# Reshaping a nanobody against ENY2

The target was ENY2, a small transcription and mRNA export factor, here from Strongyloididae. The binding site spanned helices near each end of the chain shown, along with the extended segments beside them.

Target sequence: MNQLNFKTQEQIKEEYINSGEAEKIKKEVCERLEETGYNDRIRKVCLEYIQKKGINNVSLTELFEDVGKDKRSAIDQNIQNEITKKIREFVENNISQTY

Starting nanobody: QVQLVESGGGSVQAGGSLRLSCVASGDTSSIVYMGWFRQAPGKEREGVAALQVSKGRTYYADSVKGRFTVSLDNAKNTVYLQMNSLKPEDTALYYCAANVFLVGPRGSFSVDVYWGQGTQVTVSA

Co-folded model of the target and the binder:
């Protein structure tokens, strides 16, 4: 007898990883971020914070915290929307089982 | 978060009809599927019907195909289950369920199932 069921978060996340979809999306996002200059922007923000505090006064942890709070570290909304759309499509195609 | 409220359950004789309603509230834009599940005493909960919100595609358990119809009114955030030609074996507690998809920061996501409290359907011979 066929079963109609909604997959759990654990089930769909495992399929997301095992199918290769997670790695594919990660690669596409990284390429998109590089093409739009995001990496260069983050490098400049990091350098700005290091220069203000002095290299001997900054730990890696403090740097990540400060840069992460900076508005310039936000990912472009267009890229976030594309990621959301791709993940949503994967979930919609894989979440329900019917026969 | 999503809240689901079922209504429309009751008692009916075999061959009769009932229509269940489930109103969704809260973060309804995150719902990707809505559906109906049922549980009879001593049995595991089983899926009855489901609807994909974005495309309107419907799914049915074999035991209810041709007798039950699931539909969605997007304007009211309400999913319906029209149950026709009811049989005693359709007697169960019927639950509305919603699959919710959320994306968080840095591309993380969550998929959750939200459940209503259930509405009783009793079909007498």
């Amino acid at each position: 007898m066929n079963q109609l069921n909604f997959k759990t978060q654990e089930q769909i996340k495992e399929e997301y990883i095992n199918s290769g979809e997670a790695e594919k999306i990660k690669k596409e996002v990284c390429e998109r971020l590089e093409e739009t200059g995001y990496n260069d922007r983050i490098r400049k923000v990091c350098l700005e914070y290091i220069q203000k505090k002095g290299i001997n006064n900054v730990s890696l942890t403090e740097l990540f915290e400060d840069v992460g709070k900076d508005k310039r570290s936000a990912i472009d909304q267009n890229i976030q929307n594309e990621i959301t759309k791709k993940i949503r499509e994967f979930v919609e195609n894989n979440i329900s089982q019917t026969y | 978060q999503v809240q689901l409220v079922e209504s429309g359950g009751g008692s009916v004789q075999a061959g009769g009809s009932l229509r269940l309603s489930c109103v969704a509230s809260g973060d309804t834009s995150s719902i990707v599927y809505m559906g109906w599940f049922r549980q009879a005493p001593g049995k595991e909960r089983e899926g009855v019907a489901a609807l994909q919100v974005s495309k309107g595609r419907t799914y049915y358990a074999d035991s209810v195909k041709g007798r039950f119809t699931v539909s969605l009114d997007n304007a009211k955030n309400t999913v319906y289950l029209q149950m026709n030609s009811l049989k005693p074996e359709d007697t169960a507690l019927y639950y509305c369920a919603a699959n919710v998809f959320l994306v968080g920061p840095r591309g993380s996501f969550s998929v959750d199932v939200y459940w209503g409290q259930g509405t009783q359907v009793t079909v007498s011979a």

All structures and changes in binding described here were predicted, and none was measured. Each mutant was built on and compared with the baseline, the best design up to that point. Numbering is sequential along each chain and follows no antibody scheme.

## Q to I at position 52, L to F at position 102

In the binder's CDR2, Q52 only grazed target E92, while L102 in CDR3 had no consistent partner. The double mutant ranked level with the baseline and was not kept. I52 lay against target E92, but F102 found no lasting contact, and binder Y33 lost its hydrogen bond to the target backbone. Gains and losses may have cancelled.

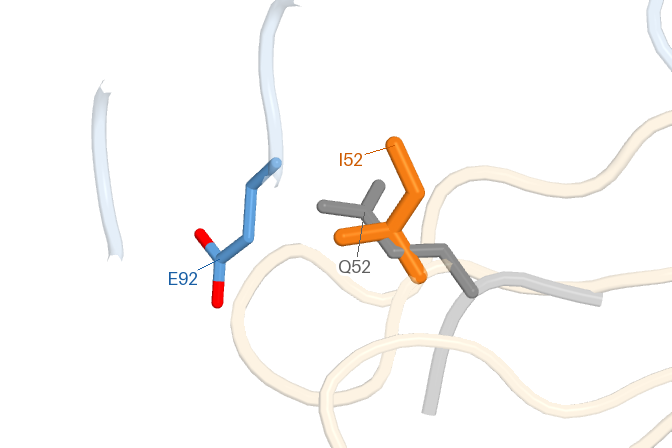
Q to I at position 52 beside target E92, with the old side chain gray, the new one orange and the target blue. The close-ups each come from a single predicted structure, whose polar contacts are dashed; the text counts only contacts that most of the models share.

## S to P at position 54, F to Y at position 109

S54 in CDR2 hydrogen-bonded to target E92, and F109 in CDR3 bridged the target's helices at I12, K13, Y16, I87 and V91. Together the mutations were predicted to impair binding severely, and no reliable pose emerged. Proline removes a hydroxyl and restricts the loop, while tyrosine would bring a hydroxyl into a greasy site. Either could have been responsible.

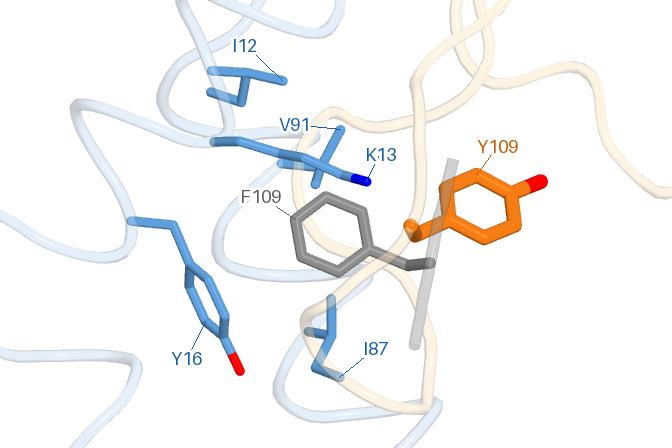
F to Y at position 109, overlaid on the earlier pose, among target I12, K13, Y16, I87 and V91.

## Y to P at position 33, F to Y at position 109

Y33 in CDR1 touched target F6, I95 and S96 and hydrogen-bonded to the E92 backbone, while binder F109 sat between the helices. This mutant ranked far lower and could not be placed with confidence. The recurring tyrosine at 109 looked suspect, but it was never tested alone, and losing the ring at 33 might have sufficed.

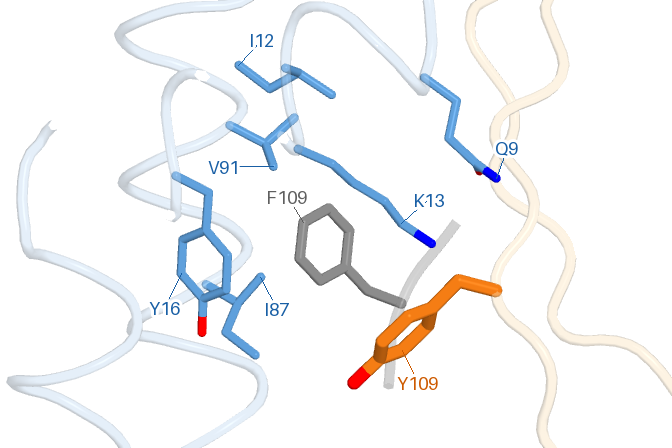
F to Y at position 109, superposed on the earlier pose, with target Q9, I12, K13, Y16, I87 and V91.

## S to R at position 54, Y to F at position 59

Within CDR2, S54 bonded to target E92 and Y59 rested on target T98. Predicted binding was essentially unchanged, so the baseline stayed. R54 formed a salt bridge with target E92 but also approached target R88, whose like charge may have offset the gain. F59 merely brushed target S96.

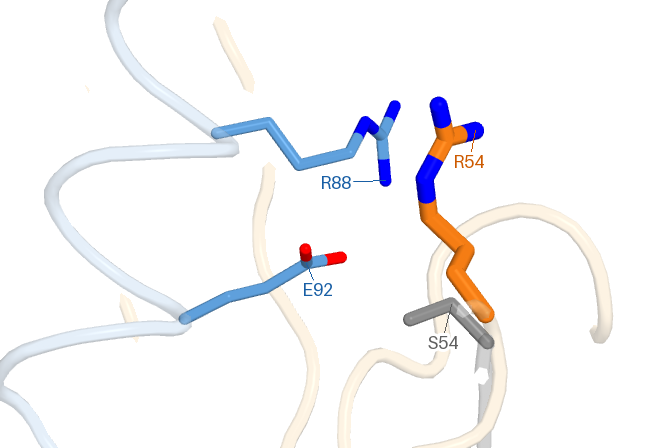
S to R at position 54, with target R88 and E92.

## V to N at position 111

V111 in CDR3 set its side chain against target V91 and I95, and its backbone bonded to target Q9. Asparagine was predicted to destabilize the complex greatly, and the pose became uncertain. The side chains are similar in size, so the likely cost was burying a polar amide against hydrocarbon.

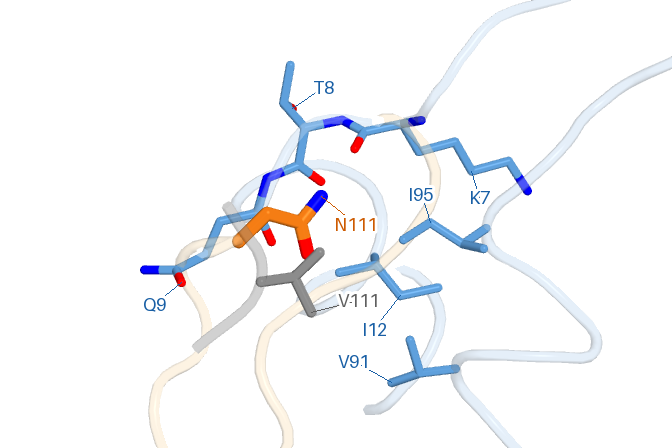
V to N at position 111, overlaid on the earlier pose, near target Q9, I12, V91 and I95.

## A to G at position 50, S to L at position 110

A50 in CDR2 contacted target L4 and F6, while S110 in CDR3 skimmed target Q9. The ranking hardly moved, and neither mutation was retained. G50 only grazed target L4, and L110 remained peripheral. New contacts elsewhere, including binder W115 against target F6, may have compensated for the missing methyl group.

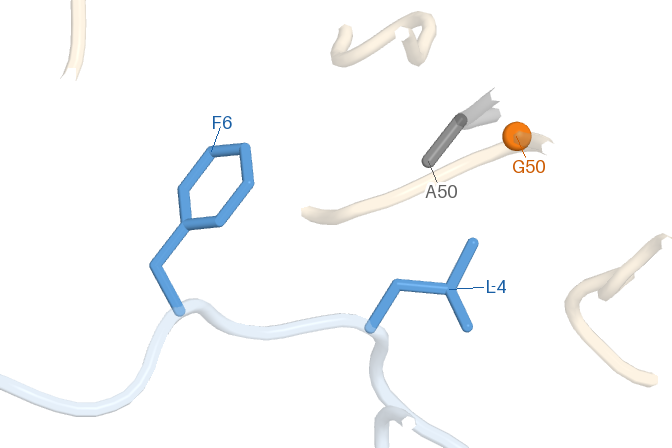
A to G at position 50, beside target L4 and F6.

## F to D at position 101

The ring of F101 in CDR3 covered target I87, R88 and V91. With aspartate, the mutant ranked lower and gave no trustworthy pose. Any attraction to target R88 was probably outweighed by the cost of stripping water from a carboxylate beside nonpolar residues.

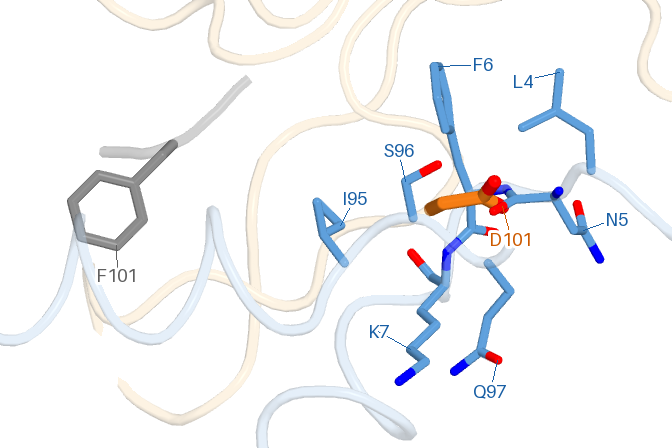
F to D at position 101, laid onto the earlier pose, with target L4 to K7 and I95 to Q97.

## V to Y at position 32

V32 in CDR1 nestled against target R88 and E92. A large loss of binding was predicted for tyrosine. There was no dependable structure to inspect, but a ring may simply have been too bulky so close to the helix.

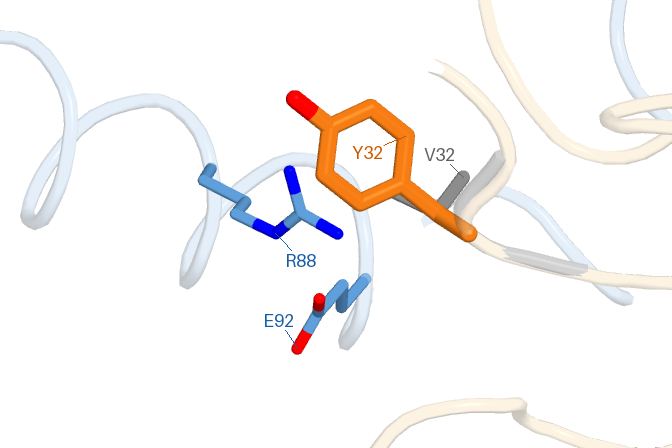
V to Y at position 32, superposed on the earlier pose, beside target R88 and E92.

## V to H at position 111

Histidine replaced the binder valine that met target V91 and I95. The mutant ranked far below the baseline, with its placement unresolved. Like asparagine, histidine is polar, and it is also larger, which suggested that this spot preferred a compact hydrophobic residue.

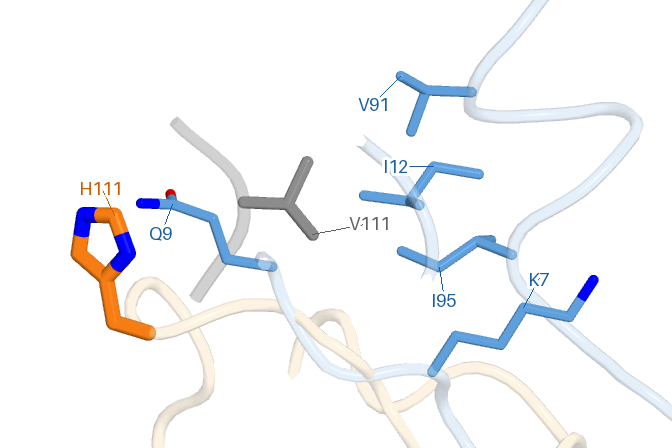
V to H at position 111, overlaid on the earlier pose, with target K7, Q9, I12, V91 and I95.

## V to I at position 103

V103 in CDR3 touched target T84 at one end of the site. Isoleucine was predicted to improve binding, and this mutant became the baseline. I103 kept that contact and also reached target I87. The extra carbon probably extended the hydrophobic packing while preserving valine's branched shape.

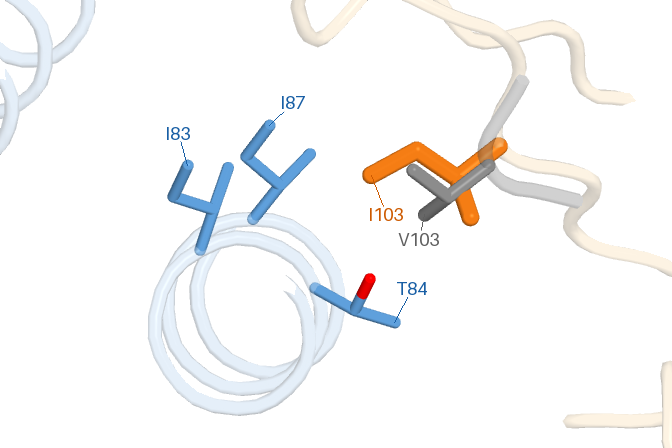
V to I at position 103, near target I83, T84 and I87.

## F to L at position 109

Binder F109 spanned target I12, K13, Y16, I87 and V91, with a backbone hydrogen bond to K13. The leucine mutant ranked lower. Of those packing partners it retained only I87, and its backbone bond shifted to target Q9. Hydrophobicity alone seemed insufficient without the ring's reach across the helices.

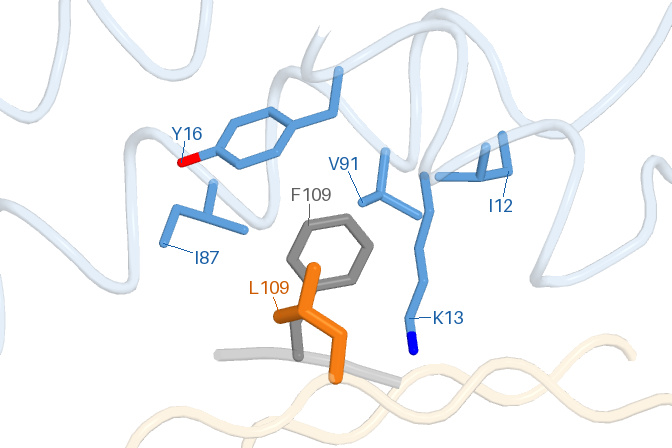
F to L at position 109, among target I12, K13, Y16, I87 and V91.

## Y to H at position 33, Q to M at position 52

Binder Y33 lay against target F6, E92, I95 and S96, and in this baseline binder Q52 hydrogen-bonded to target E92. The pair was predicted to stabilize the complex and was carried forward. H33 kept target F6 and E92, including the bond to the E92 backbone, while M52 stretched along target E92 and N93. A smaller ring and a flexible nonpolar chain may have fitted this surface better, though the comparison could not separate their contributions.

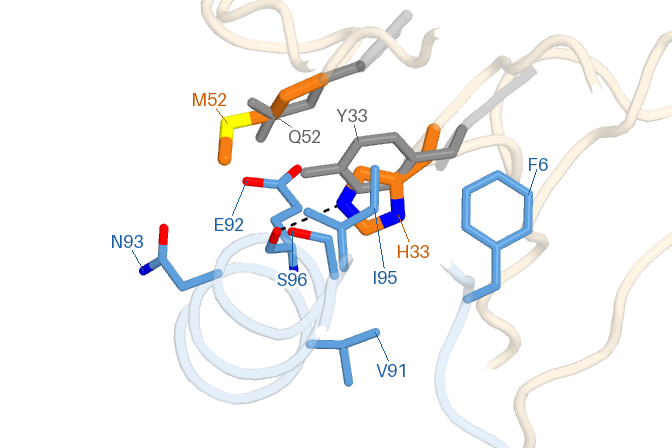
Y to H at position 33 and Q to M at position 52, with target F6, V91, E92, N93, I95 and S96.

## V to I at position 113

V113, late in CDR3, was among the binder residues surrounding target F6. Isoleucine ranked higher and joined the baseline. It touched the same ring, while binder H33 gained a hydrogen bond to target S96 and binder V32 reached target I95. Some other contacts lapsed, but fuller packing around that ring may have seated the nanobody better.

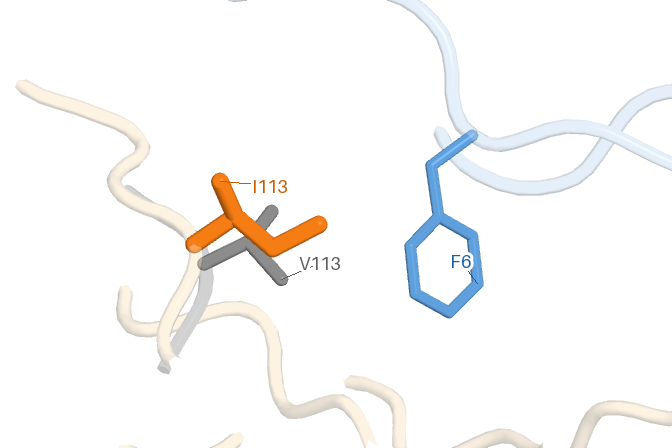
V to I at position 113, against target F6.

## S to F at position 110

Binder S110 made only glancing contact with target Q9. Phenylalanine left predicted binding about where it was and was not adopted. Even this large ring only skirted target Q9 and K13, suggesting that the position had little to grip.

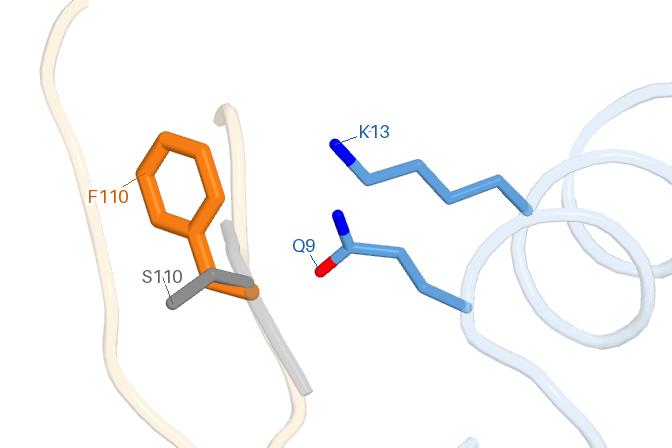
S to F at position 110, near target Q9 and K13.

## S to D at position 29

S29 in CDR1 bonded to target R88 through its backbone. The aspartate mutant ranked alongside the baseline, which stood. The bond persisted and no salt bridge appeared, consistent with an interaction that depended little on the side chain.

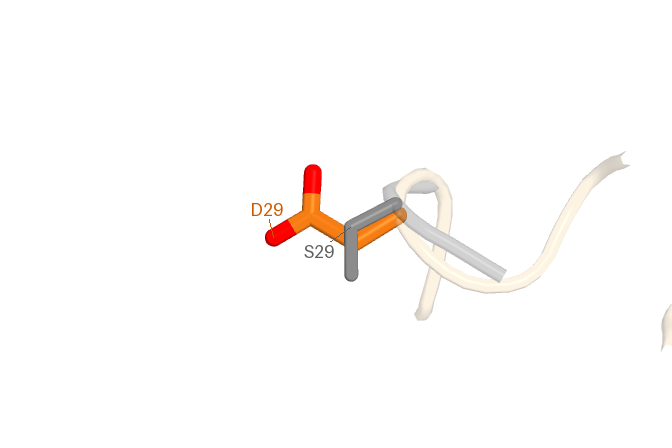
S to D at position 29, with no target residue near enough to draw.

## I to P at position 31

I31 in CDR1 lay at the fringe of target R88. Proline was predicted to impair binding. Although P31 made a backbone hydrogen bond to that arginine, D62 in the binder's framework lost its hold on target M1 and N2. The local contacts did not explain the result, though a stiffer loop might have tilted the nanobody.

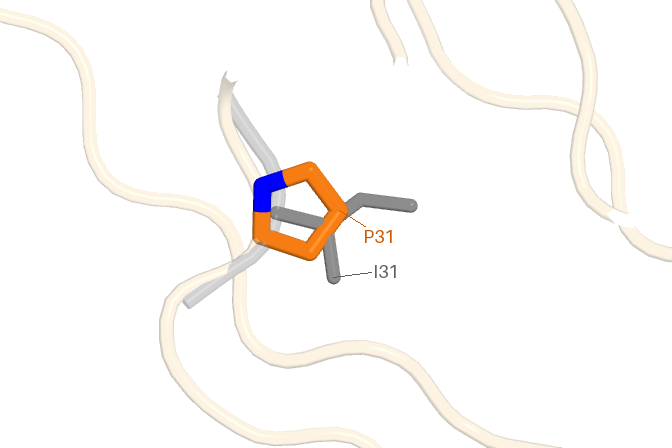
I to P at position 31, with no target residue within drawing range.

## V to W at position 32, V to Y at position 111

Binder V32 contacted target R88, E92 and I95, and binder V111 fitted against target I12, V91 and I95. The double mutant was predicted to destabilize the complex severely and yielded no convincing pose. Crowding was plausible at either position, since both had already fared poorly with a ring.

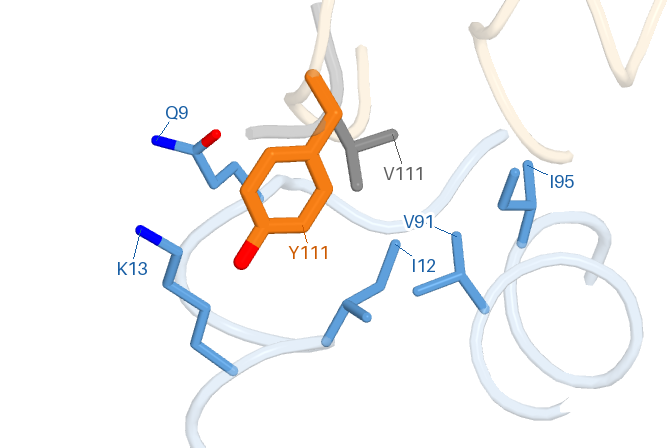
V to Y at position 111, overlaid on the earlier pose, with target Q9, I12, K13, V91 and I95.

## N to V at position 99, F to A at position 101

In CDR3, N99 touched target F6 and I95, and F101 covered target I87, R88 and V91. The ranking was about the same, and the baseline was retained. V99 kept target F6, A101 scarcely reached target V91, and binder I103 picked up target R88. The ring thus seemed dispensable here, although V99 or I103 may have compensated. The earlier aspartate penalty may have owed more to charge than to lost bulk.

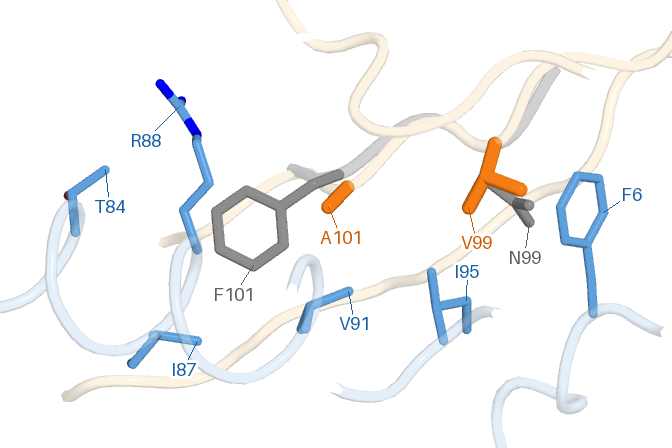
N to V at position 99 and F to A at position 101, with target F6, T84, I87, R88, V91 and I95.

## H to Y at position 33

Binder H33 contacted target F6 and I95 and hydrogen-bonded to target S96 and the E92 backbone. Restoring tyrosine, with binder M52 still present, gave a mutant that ranked lower. Y33 kept the bond to the backbone but lost target S96. This isolated a benefit of histidine in this background, probably because its compact ring could serve both hydrogen-bond partners.

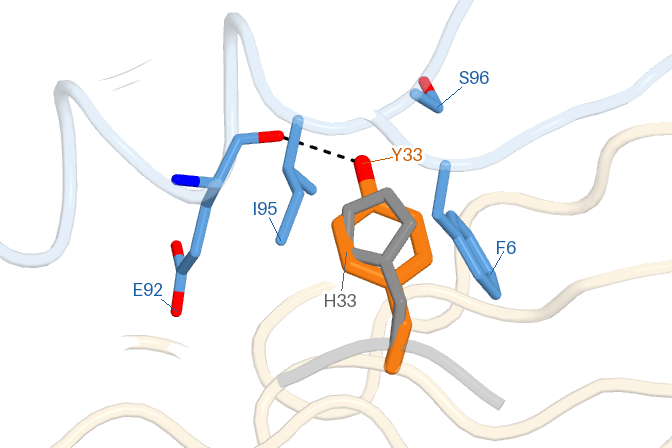
H to Y at position 33, with target F6, E92, I95 and S96.

## The resulting design and the target's preferences

The best design carried Y to H at position 33, Q to M at position 52, and V to I at positions 103 and 113. It ranked far higher than the start, although its interface was predicted with only moderate confidence.

Final nanobody: QVQLVESGGGSVQAGGSLRLSCVASGDTSSIVHMGWFRQAPGKEREGVAALMVSKGRTYYADSVKGRFTVSLDNAKNTVYLQMNSLKPEDTALYYCAANVFLIGPRGSFSVDIYWGQGTQVTVSA

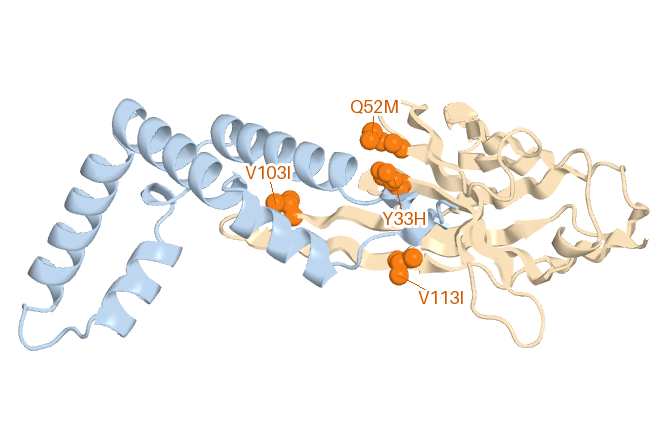
The whole final complex, with the target pale blue, the binder pale orange and the side chains that differ from the start as orange spheres.

The predictions favored a closely fitted hydrophobic CDR3. Binder F109 bridged the target's helices, a compact V111 met target V91 and I95, and isoleucines at 103 and 113 lay against target I87 and F6, respectively. Around target E92, they favored a small V32 and a hydrogen-bonding H33 on the binder, accompanied by M52, whose own contribution was never isolated. The mutations tried at binder positions 29 and 110 offered no predicted gain.

The changes to avoid, by these predictions, were aromatic bulk at 32, polar or large side chains at 111, a negative charge at 101, proline at 31 and leucine at 109. Tyrosine at 109 and prolines at 33 and 54 were also suspect, though tested only in pairs. Overall, the models favored modest adjustments to side chains already touching ENY2.